# Substitutions in a minibinder against a phage gp6-like connector protein

The surface covered by the binder was a largely helical patch of the phage gp6-like head-tail connector protein from Intestinimonas butyriciproducens. Leucine, alanine, methionine and tyrosine side chains offered nonpolar contact there, alongside serine, threonine and several acidic residues.

Target sequence: MDADKLARLKAYMHAEDEEDGLLCSLYEAAVTYLSGAGISDTPARASLYELAAFGLTLGYYDEMRRTDQDNPRVEENPALRRIINQLKLGEPGVL

The minibinder had 63 residues and met this surface with two helices.

Starting binder sequence: SNSSSLSEEERRRIYIEIYAHVAENLAREFEERIEEGASPEELERAYKNLKRAINVAERYLNS

Backbone model:
Amino acid sequence: MDADKLARLKAYMHAEDEEDGLLCSLYEAAVTYLSGAGISDTPARASLYELAAFGLTLGYYDEMRRTDQDNPRVEENPALRRIINQLKLGEPGVL
Amino acid sequence: SNSSSLSEEERRRIYIEIYAHVAENLAREFEERIEEGASPEELERAYKNLKRAINVAERYLNS
Repeated sequence: MDADKLARLKAYMHAEDEEDGLLCSLYEAAVTYLSGAGISDTPARASLYELAAFGLTLGYYDEMRRTDQDNPRVEENPALRRIINQLKLGEPGVL
Repeated sequence: SNSSSLSEEERRRIYIEIYAHVAENLAREFEERIEEGASPEELERAYKNLKRAINVAERYLNS
């Protein structure tokens, strides 16, 4: 994620500097969602695309904050195991 | 209700996939910080964010 875009995202979300890594990860998830939905980042739609990606990023960030307030789970569950397995399967093969 | 909320069920599946992807990225970041010899404070912050993403996915899996 380029520095100018990150700065615009942080201004859009009123986010603090120490969350840059988290914001980049949430933004990448928003881009992945749009791609999966068949939505491309093209020059003709660049401003609308950014608005959609930033809006999704903010929504994901807000959902995390709501979950932080509601969920103090301490033990591992099947969801965590599945995510770890997905991470292993998603790694490019290194031969 | 489950039967009347096609968009709600679809939203749940989408959010699980989103936070699985976020968790994947944050887990990779955490491993990179370990390999780089990051400070304990930096490792704790990276791990906390990973857990936050997993907790969101867990909430939707359990709902």

All structures and binding outcomes here were computed predictions, with no affinity measurements behind them. Each mutant was made from and compared with the parent sequence, meaning the best design up to that point. Residues belong to the binder unless identified as the target's.

## N55R

Asn55 in helix 2, which only grazed target Thr67, was replaced with arginine. The mutant outperformed the starting design in silico and became the parent sequence. Arg55 rested against target Thr67, and on the other helix Asn25 gained a hydrogen bond to target Glu28. The longer side chain probably bridged a gap that asparagine could not, while its positive charge may have suited the acidic surroundings.

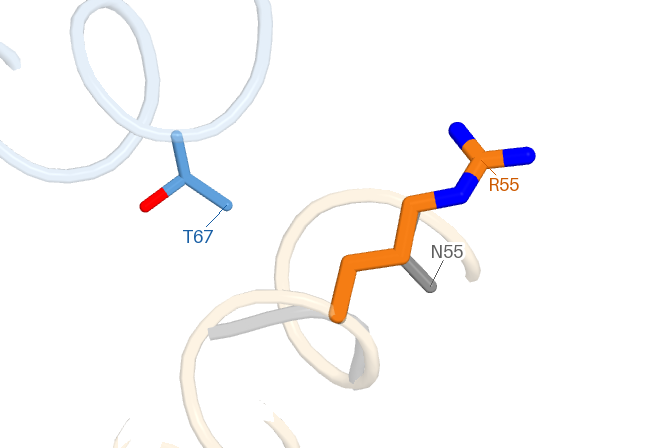
N55R beside target Thr67, with the old binder laid onto the new pose, the old side chain in gray, the new one in orange and the target residue in blue. The close-ups each come from a single predicted structure, whose polar contacts are dashed; the text follows the consensus of the predictions, so the two can differ.

## R11D + R59T

In helix 1, Arg11 lay against target Glu76. In helix 2, Arg59 hydrogen-bonded to target Thr67 and the backbone of target Asn71, close to the like charge of target Arg73. Changing them to aspartate and threonine, respectively, caused a large predicted loss. Asp11 made no lasting contact, Thr59 scarcely reached target Thr67, and Arg52 lost its contact with target Met64 and its salt bridge to target Asp68. Shorter side chains may have loosened this edge of the interface, although neither substitution was tested alone.

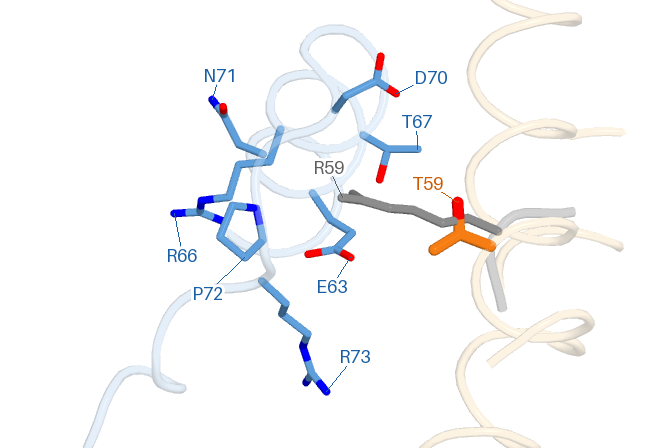
R59T with target Thr67, Asn71 and Arg73 among the surrounding residues.

## I18L + L26H

Both substitutions fell in helix 1, where Ile18 contacted target Ala29 and Tyr60, and Leu26 contacted target Leu22 and Ser25. With leucine at 18 and histidine at 26, the mutant was predicted to bind far more weakly. It could not be placed reliably on the target. Altered branching at 18, a polar ring at 26, or both may have disrupted the nonpolar fit.

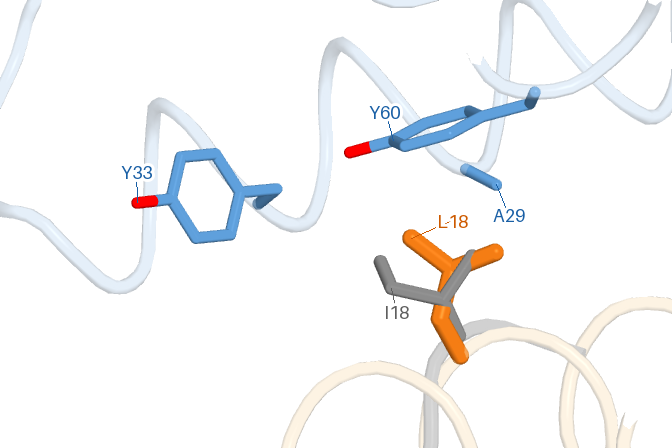
I18L with target Ala29, Tyr33 and Tyr60.

## Y60M + S63D

Tyr60 in helix 2, which touched target Glu63 and Arg73 and hydrogen-bonded to the former, became methionine. The terminal Ser63, hydrogen-bonded to target Arg73, became aspartate. Predicted binding was essentially unchanged, and the parent sequence was kept. Met60 still touched both target residues, whereas Asp63 only brushed the arginine. Side-chain bulk at 60 therefore seemed to matter more than the tyrosine's hydrogen bond.

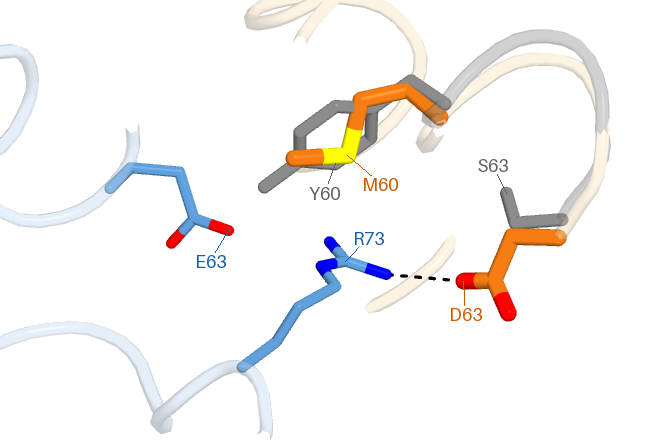
Y60M and S63D with target Glu63 and Arg73.

## Y60G

Glycine at 60 removed the entire side chain that had rested against target Glu63 and Arg73. The mutant underperformed severely in silico and gave no dependable bound arrangement. Unlike methionine, glycine offered no replacement surface, and its flexible backbone may also have frayed the end of helix 2.

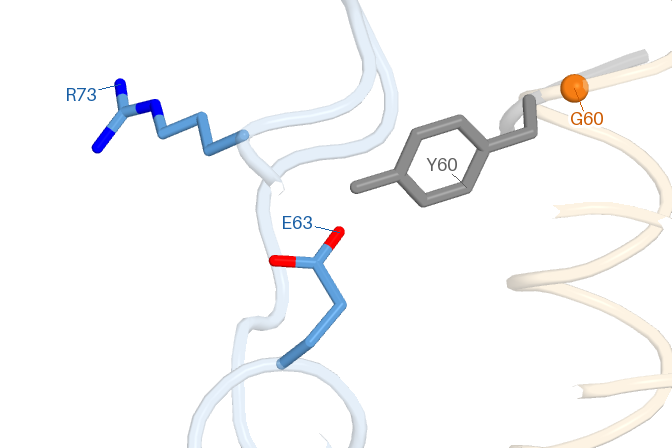
Y60G with target Glu63 and Arg73.

## R11M

Arg11, the helix 1 residue touching target Glu76, was exchanged for uncharged methionine. The mutant performed on a par with the parent sequence in silico and was not adopted. Met11 had no persistent partner on the target, suggesting that the arginine's contact was dispensable. The earlier loss with R11D + R59T thus more likely arose from aspartate itself or from the change at 59.

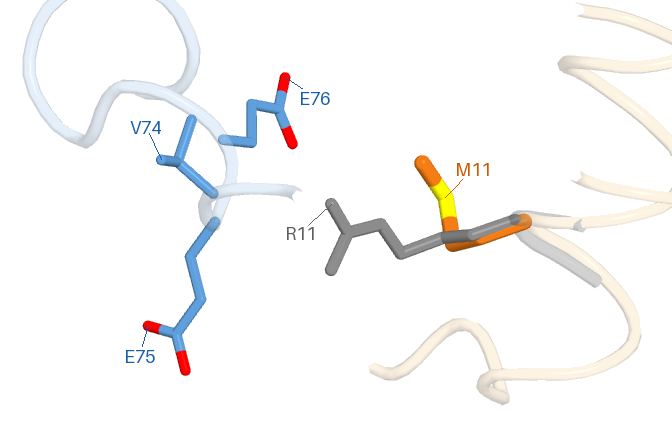
R11M with target Val74, Glu75 and Glu76.

## I18Y

Tyrosine was substituted for Ile18, which sat in helix 1 against target Ala29 and Tyr60. This single change was predicted to impair binding greatly. No trustworthy complex emerged, so new contacts could not be assigned. A rigid ring with a polar hydroxyl was probably a poor fit for the space that isoleucine had occupied.

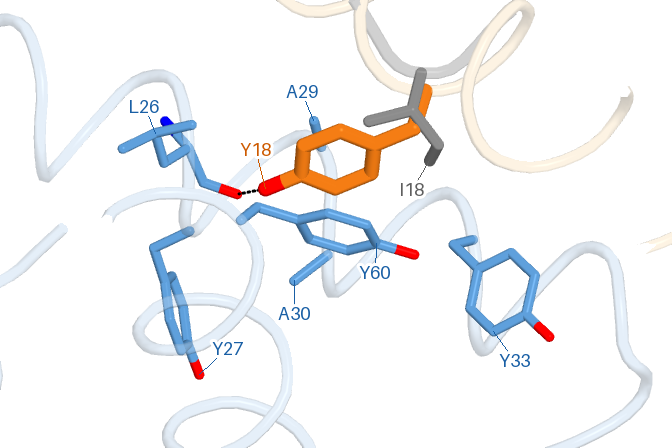
I18Y with nearby target residues, including Ala29, Tyr33 and Tyr60.

## R28E + R59E

Two arginines became glutamates: Arg28 in helix 1, in marginal contact with target Glu28, and Arg59 in helix 2, hydrogen-bonded to target Thr67 and Asn71. The result was a predicted loss. Binder Glu28 made no stable contact, yet Glu59 formed salt bridges with target Arg66 and Arg73 and still hydrogen-bonded to target Thr67. Repulsion between binder Glu28 and target Glu28 may have outweighed the new pairings, but the two effects were not separated.

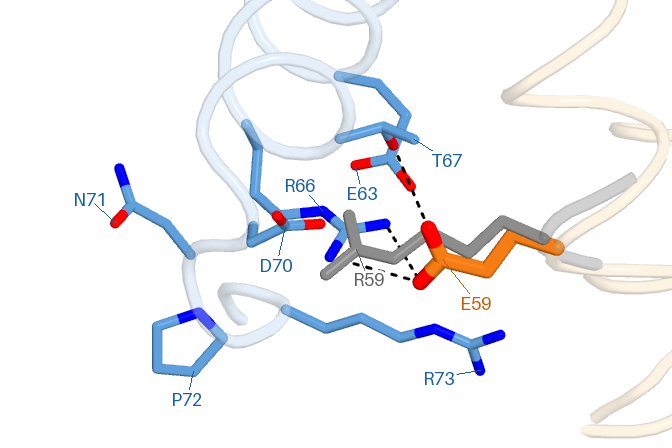
R59E with nearby target residues, including Arg66, Thr67 and Arg73.

## H21N + E29D

Along helix 1, His21 touched target Ala29 and hydrogen-bonded to target Thr32, while Glu29 lay over target Gly21. Shortening them to asparagine and aspartate brought a predicted gain, and both entered the parent sequence. Asn21 stayed against target Ala29, and Asp29 only skimmed target Gly21 and Ser25. Elsewhere, Asn25 traded its hydrogen bond with target Glu28 for one to the backbone of target Ser25, and Arg11 gained a salt bridge to target Glu76. The smaller pair may have let the helix settle more favorably.

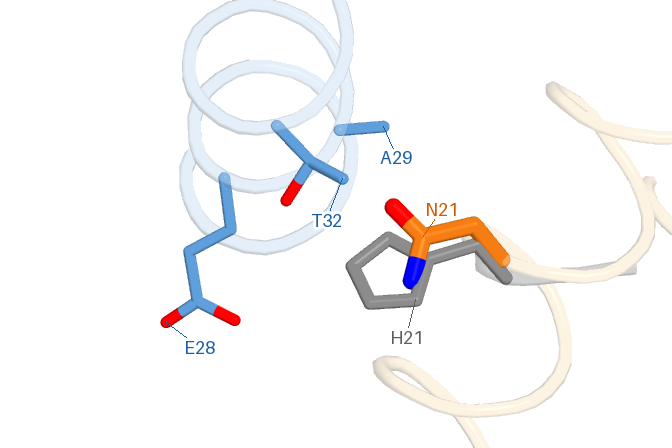
H21N with target Glu28, Ala29 and Thr32.

## D29R + Y60M

Asp29, lightly touching target Gly21 and Ser25, became arginine. Binder Tyr60, by now hydrogen-bonded to target Glu63 and Arg73, became methionine. The pair made little difference to predicted binding and was not carried forward. Arg29 contacted target Gly21, hydrogen-bonded to target Ser25 and formed a salt bridge with target Glu28. Met60 retained only its contact with target Glu63, and Arg45 parted from target Glu18. Gains and losses may have cancelled, or these polar contacts may have been worth little.

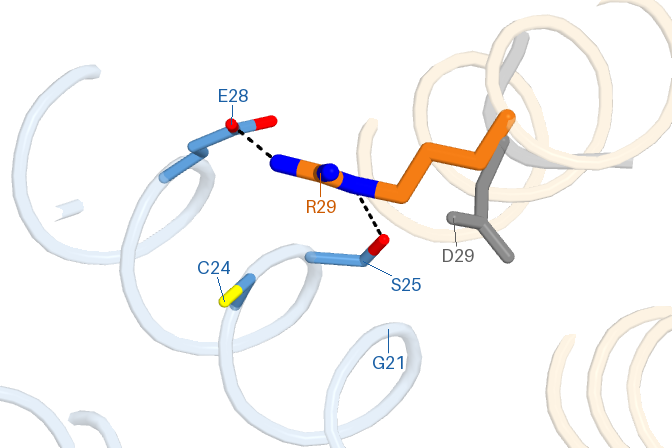
D29R with target Gly21, Cys24, Ser25 and Glu28.

## N49M

Asn49 in helix 2 rested against target Leu22 and was changed to methionine. The mutant was predicted to bind much more weakly. Met49 still reached that leucine, but on helix 1, Arg11, Asn21 and Asn25 lost their respective interactions with target Glu76, Ala29 and Ser25. Although methionine was chemically compatible with its neighbor, its extra length may have shifted the binder on the target.

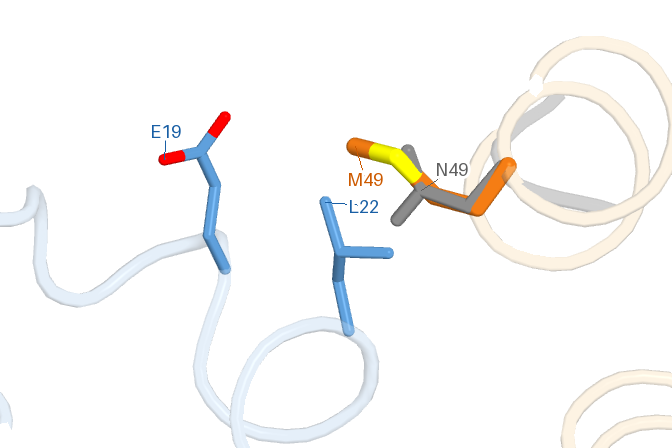
N49M with target Glu19 and Leu22.

## Y19W + V22I

Tyr19 in helix 1 contacted target Tyr60, Glu63 and Met64 and hydrogen-bonded to the backbone of that tyrosine. One turn along, Val22 touched target Leu26. Enlarging them to tryptophan and isoleucine was predicted to improve binding, and the mutant became the parent sequence.

Trp19 kept the same neighbors without the hydrogen bond, while Ile22 added contacts with target Ala29 and Tyr60. Among other shifts, Arg55 gained a salt bridge to target Asp68, and Arg11 lost its bridge to target Glu76. Fuller coverage of the nonpolar patch was the likely reason, though neither substitution could be credited alone.

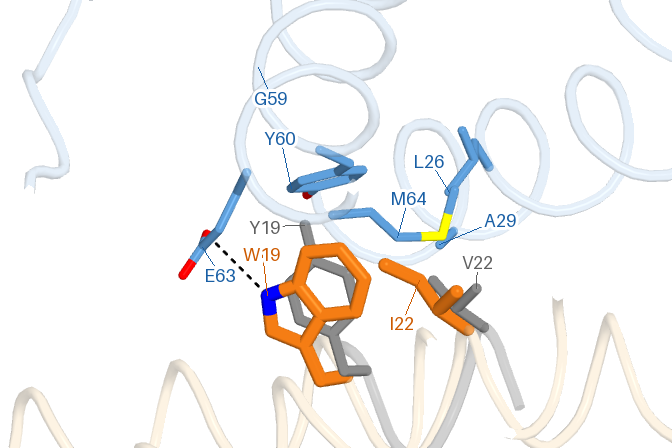
Y19W and V22I with target residues including Leu26, Ala29, Tyr60 and Met64.

## N25H + R45K

Histidine replaced Asn25, which hydrogen-bonded from helix 1 to the backbone of target Ser25. Lysine replaced Arg45, a helix 2 residue then without a consistent target contact. A large predicted loss followed. His25 turned instead to target Glu28 and Ala29 and hydrogen-bonded to target Thr32, while Lys45 stayed unengaged. Arg28 lost the salt bridge to target Glu28 that it made in the parent sequence. The bulkier ring may have disturbed this polar network, although a contribution from R45K could not be excluded.

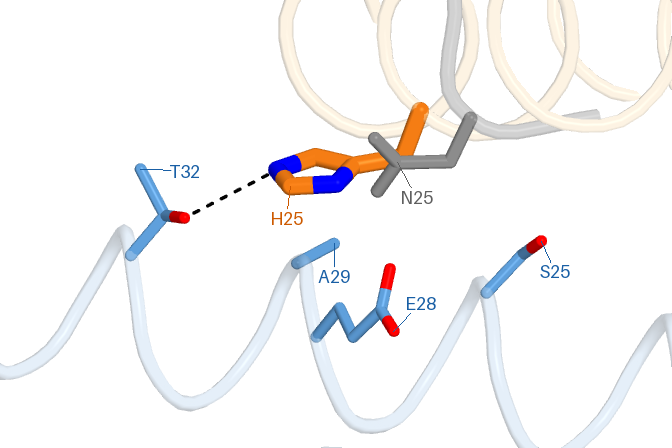
N25H with target Ser25, Glu28, Ala29 and Thr32.

## A53L + V56E

On helix 2, Ala53 just reached target Met64, and Val56 sat against target Glu63 and Thr67. With leucine at 53 and glutamate at 56, the mutant fell far behind the parent sequence in silico. Its position on the target was uncertain. Leucine may have crowded target Met64, or glutamate may have been repelled by target Glu63.

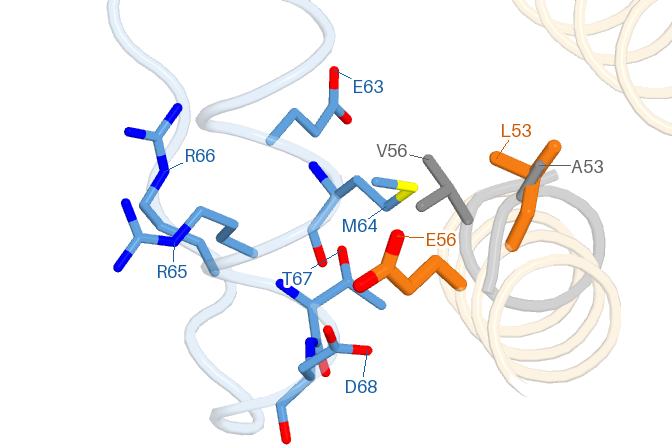
A53L and V56E near target Glu63, Met64 and Thr67, with the mutant laid onto the earlier design's pose.

## R33Y + A53I

Arg33 in helix 1 and Ala53 in helix 2 made only glancing contact with target Gly21 and Met64, respectively. Their replacement by tyrosine and isoleucine was predicted to impair binding severely. Tyr33 found no regular partner, Ile53 pressed against target Met64, and Asp29 exchanged its contact with target Gly21 for a hydrogen bond to target Ser25. Both mutants with a larger residue at 53 had fared poorly, suggesting limited room, though each carried another substitution.

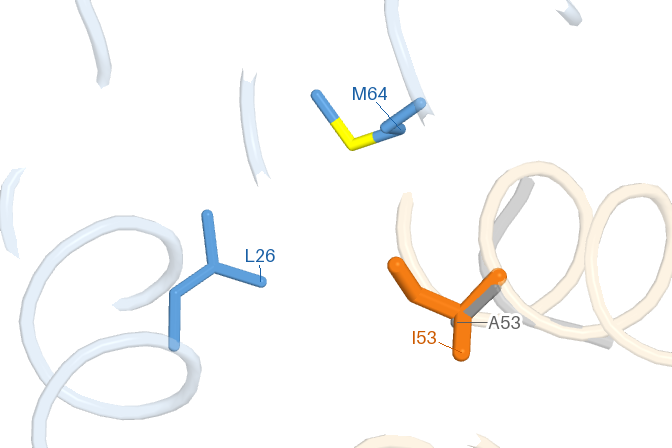
A53I with target Leu26 and Met64.

## L26N + R28S

In helix 1, Leu26 covered target Leu22 and Ser25, and Arg28 formed a salt bridge with target Glu28. Converted to asparagine and serine, they gave a mutant that underperformed in silico. Asn26 hardly reached the leucine's former partners, Ser28 had no lasting contact, and Asp29 came away from target Gly21. Reduced nonpolar contact, the missing salt bridge or both could have accounted for the loss.

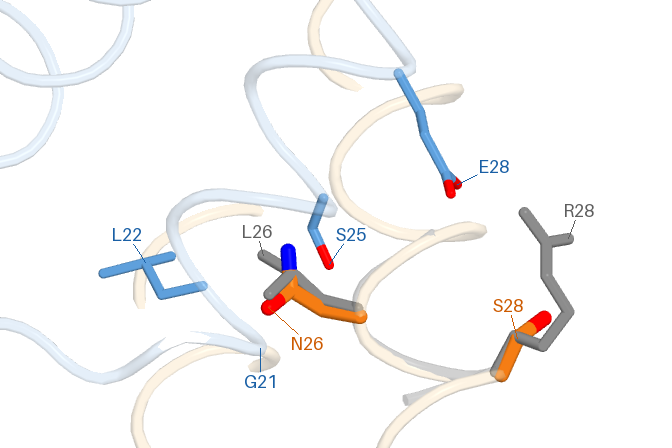
L26N and R28S with target Gly21, Leu22, Ser25 and Glu28.

## I22L + R33H

Ile22, nestled among target Leu26, Ala29 and Tyr60, became leucine. Farther along helix 1, Arg33, at the fringe of target Gly21, became histidine. Predicted binding dropped sharply, and no bound orientation was well supported. The central location of 22 made it the likelier cause, since leucine branches farther from the backbone than isoleucine and fills a different shape, but that substitution was not isolated.

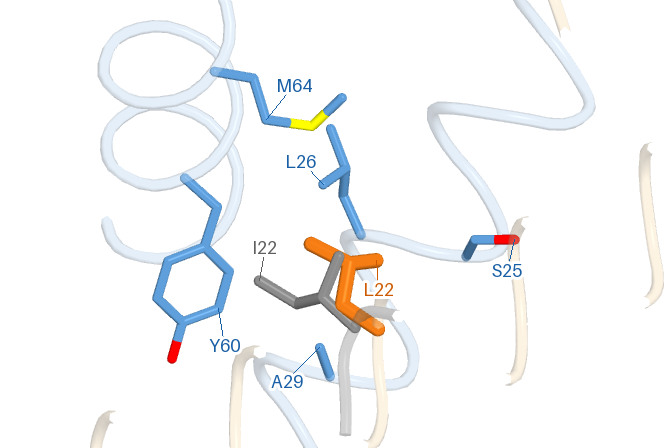
I22L with target Ser25, Leu26, Ala29, Tyr60 and Met64.

## S1D

Ser1, in the N-terminal loop, had no sustained contact with the target and was changed to aspartate. Predicted binding stayed about level, so the parent sequence was retained. Asp1 was equally unengaged, as expected for a terminus outside the interface.

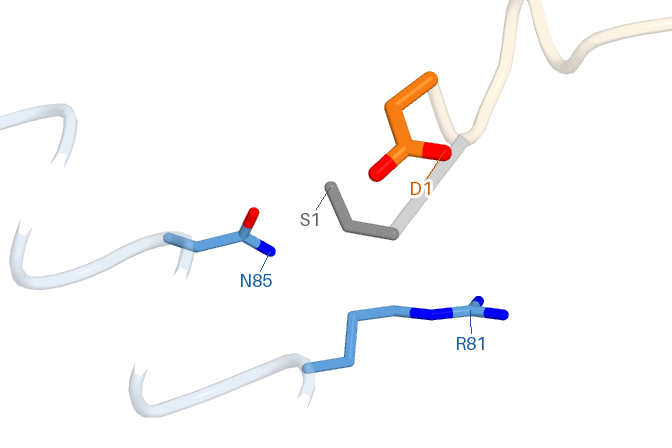
S1D with target Arg81 and Asn85, the old binder laid onto the new pose.

## S1R + I18F

Arginine replaced the free terminal Ser1, and phenylalanine replaced Ile18, which now lay against target Tyr33 and Tyr60. The mutant showed a large predicted loss and could not be positioned with confidence. Position 1 had tolerated aspartate, whereas tyrosine alone at 18 had been very damaging, so the aromatic ring was the more probable cause.

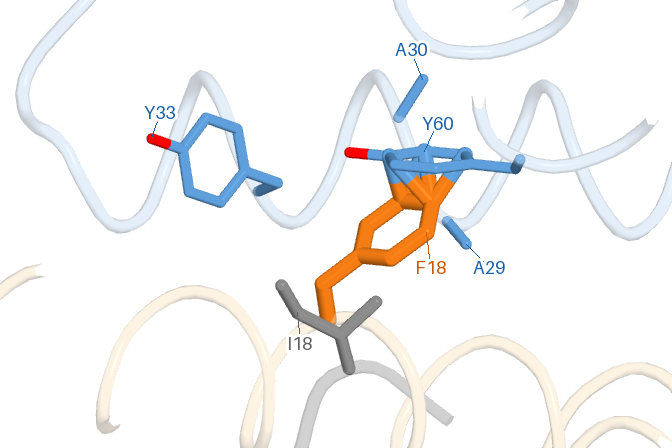
I18F with target Ala29, Ala30, Tyr33 and Tyr60.

## The final design and the target's preferences

The best design was the Y19W + V22I mutant, which also carried N55R and H21N + E29D. It far outperformed the starting design in silico, and its interface was predicted with confidence.

Final binder sequence: SNSSSLSEEERRRIYIEIWANIAENLARDFEERIEEGASPEELERAYKNLKRAIRVAERYLNS

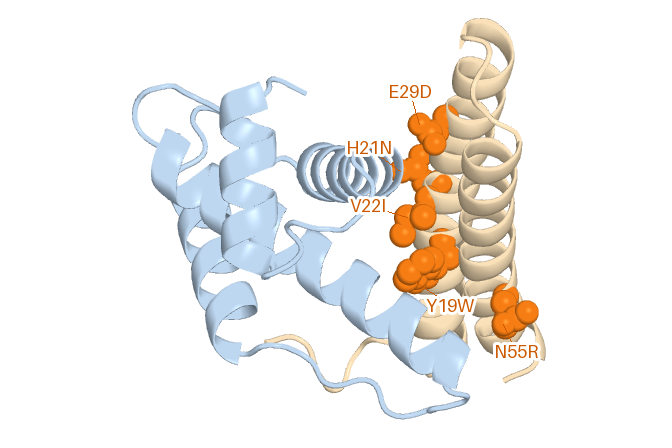
The whole final complex, with the target in pale blue, the binder in pale orange and the side chains that differ from the start as orange spheres.

The predictions favored a closely fitted nonpolar face on helix 1. Ile18 met target Tyr33 and Tyr60; Trp19 covered target Tyr60, Glu63 and Met64; Ile22 reached target Leu26, Ala29 and Tyr60; and Leu26 lay over target Leu22 and Ser25. A large aromatic residue suited 19, whereas β-branched isoleucine suited 18 and 22. Beside this face, the preferred design had compact polar residues at 21, 25 and 29, with Asn25 hydrogen-bonded to the target backbone, and Arg28 paired with target Glu28.

On helix 2, the predictions favored a long, positive side chain at 55, near target Thr67 and Asp68, and modest sizes at Asn49, Ala53 and Val56. Arg52 and Arg59 remained against target Met64 and Thr67, respectively. Position 60 appeared to need a substantial side chain against target Glu63, with either tyrosine or methionine serving.

The clearest choices to avoid were tyrosine at 18, methionine at 49 and glycine at 60. Paired substitutions also argued, less directly, against leucine or phenylalanine at 18, leucine at 22, histidine at 25, polar residues at 26, bulk at 53, negative charge at 56 and removal of arginine at 28 or 59. Across the series, preserving the fit of the nonpolar center appeared to matter more to predicted binding than adding salt bridges at its rim.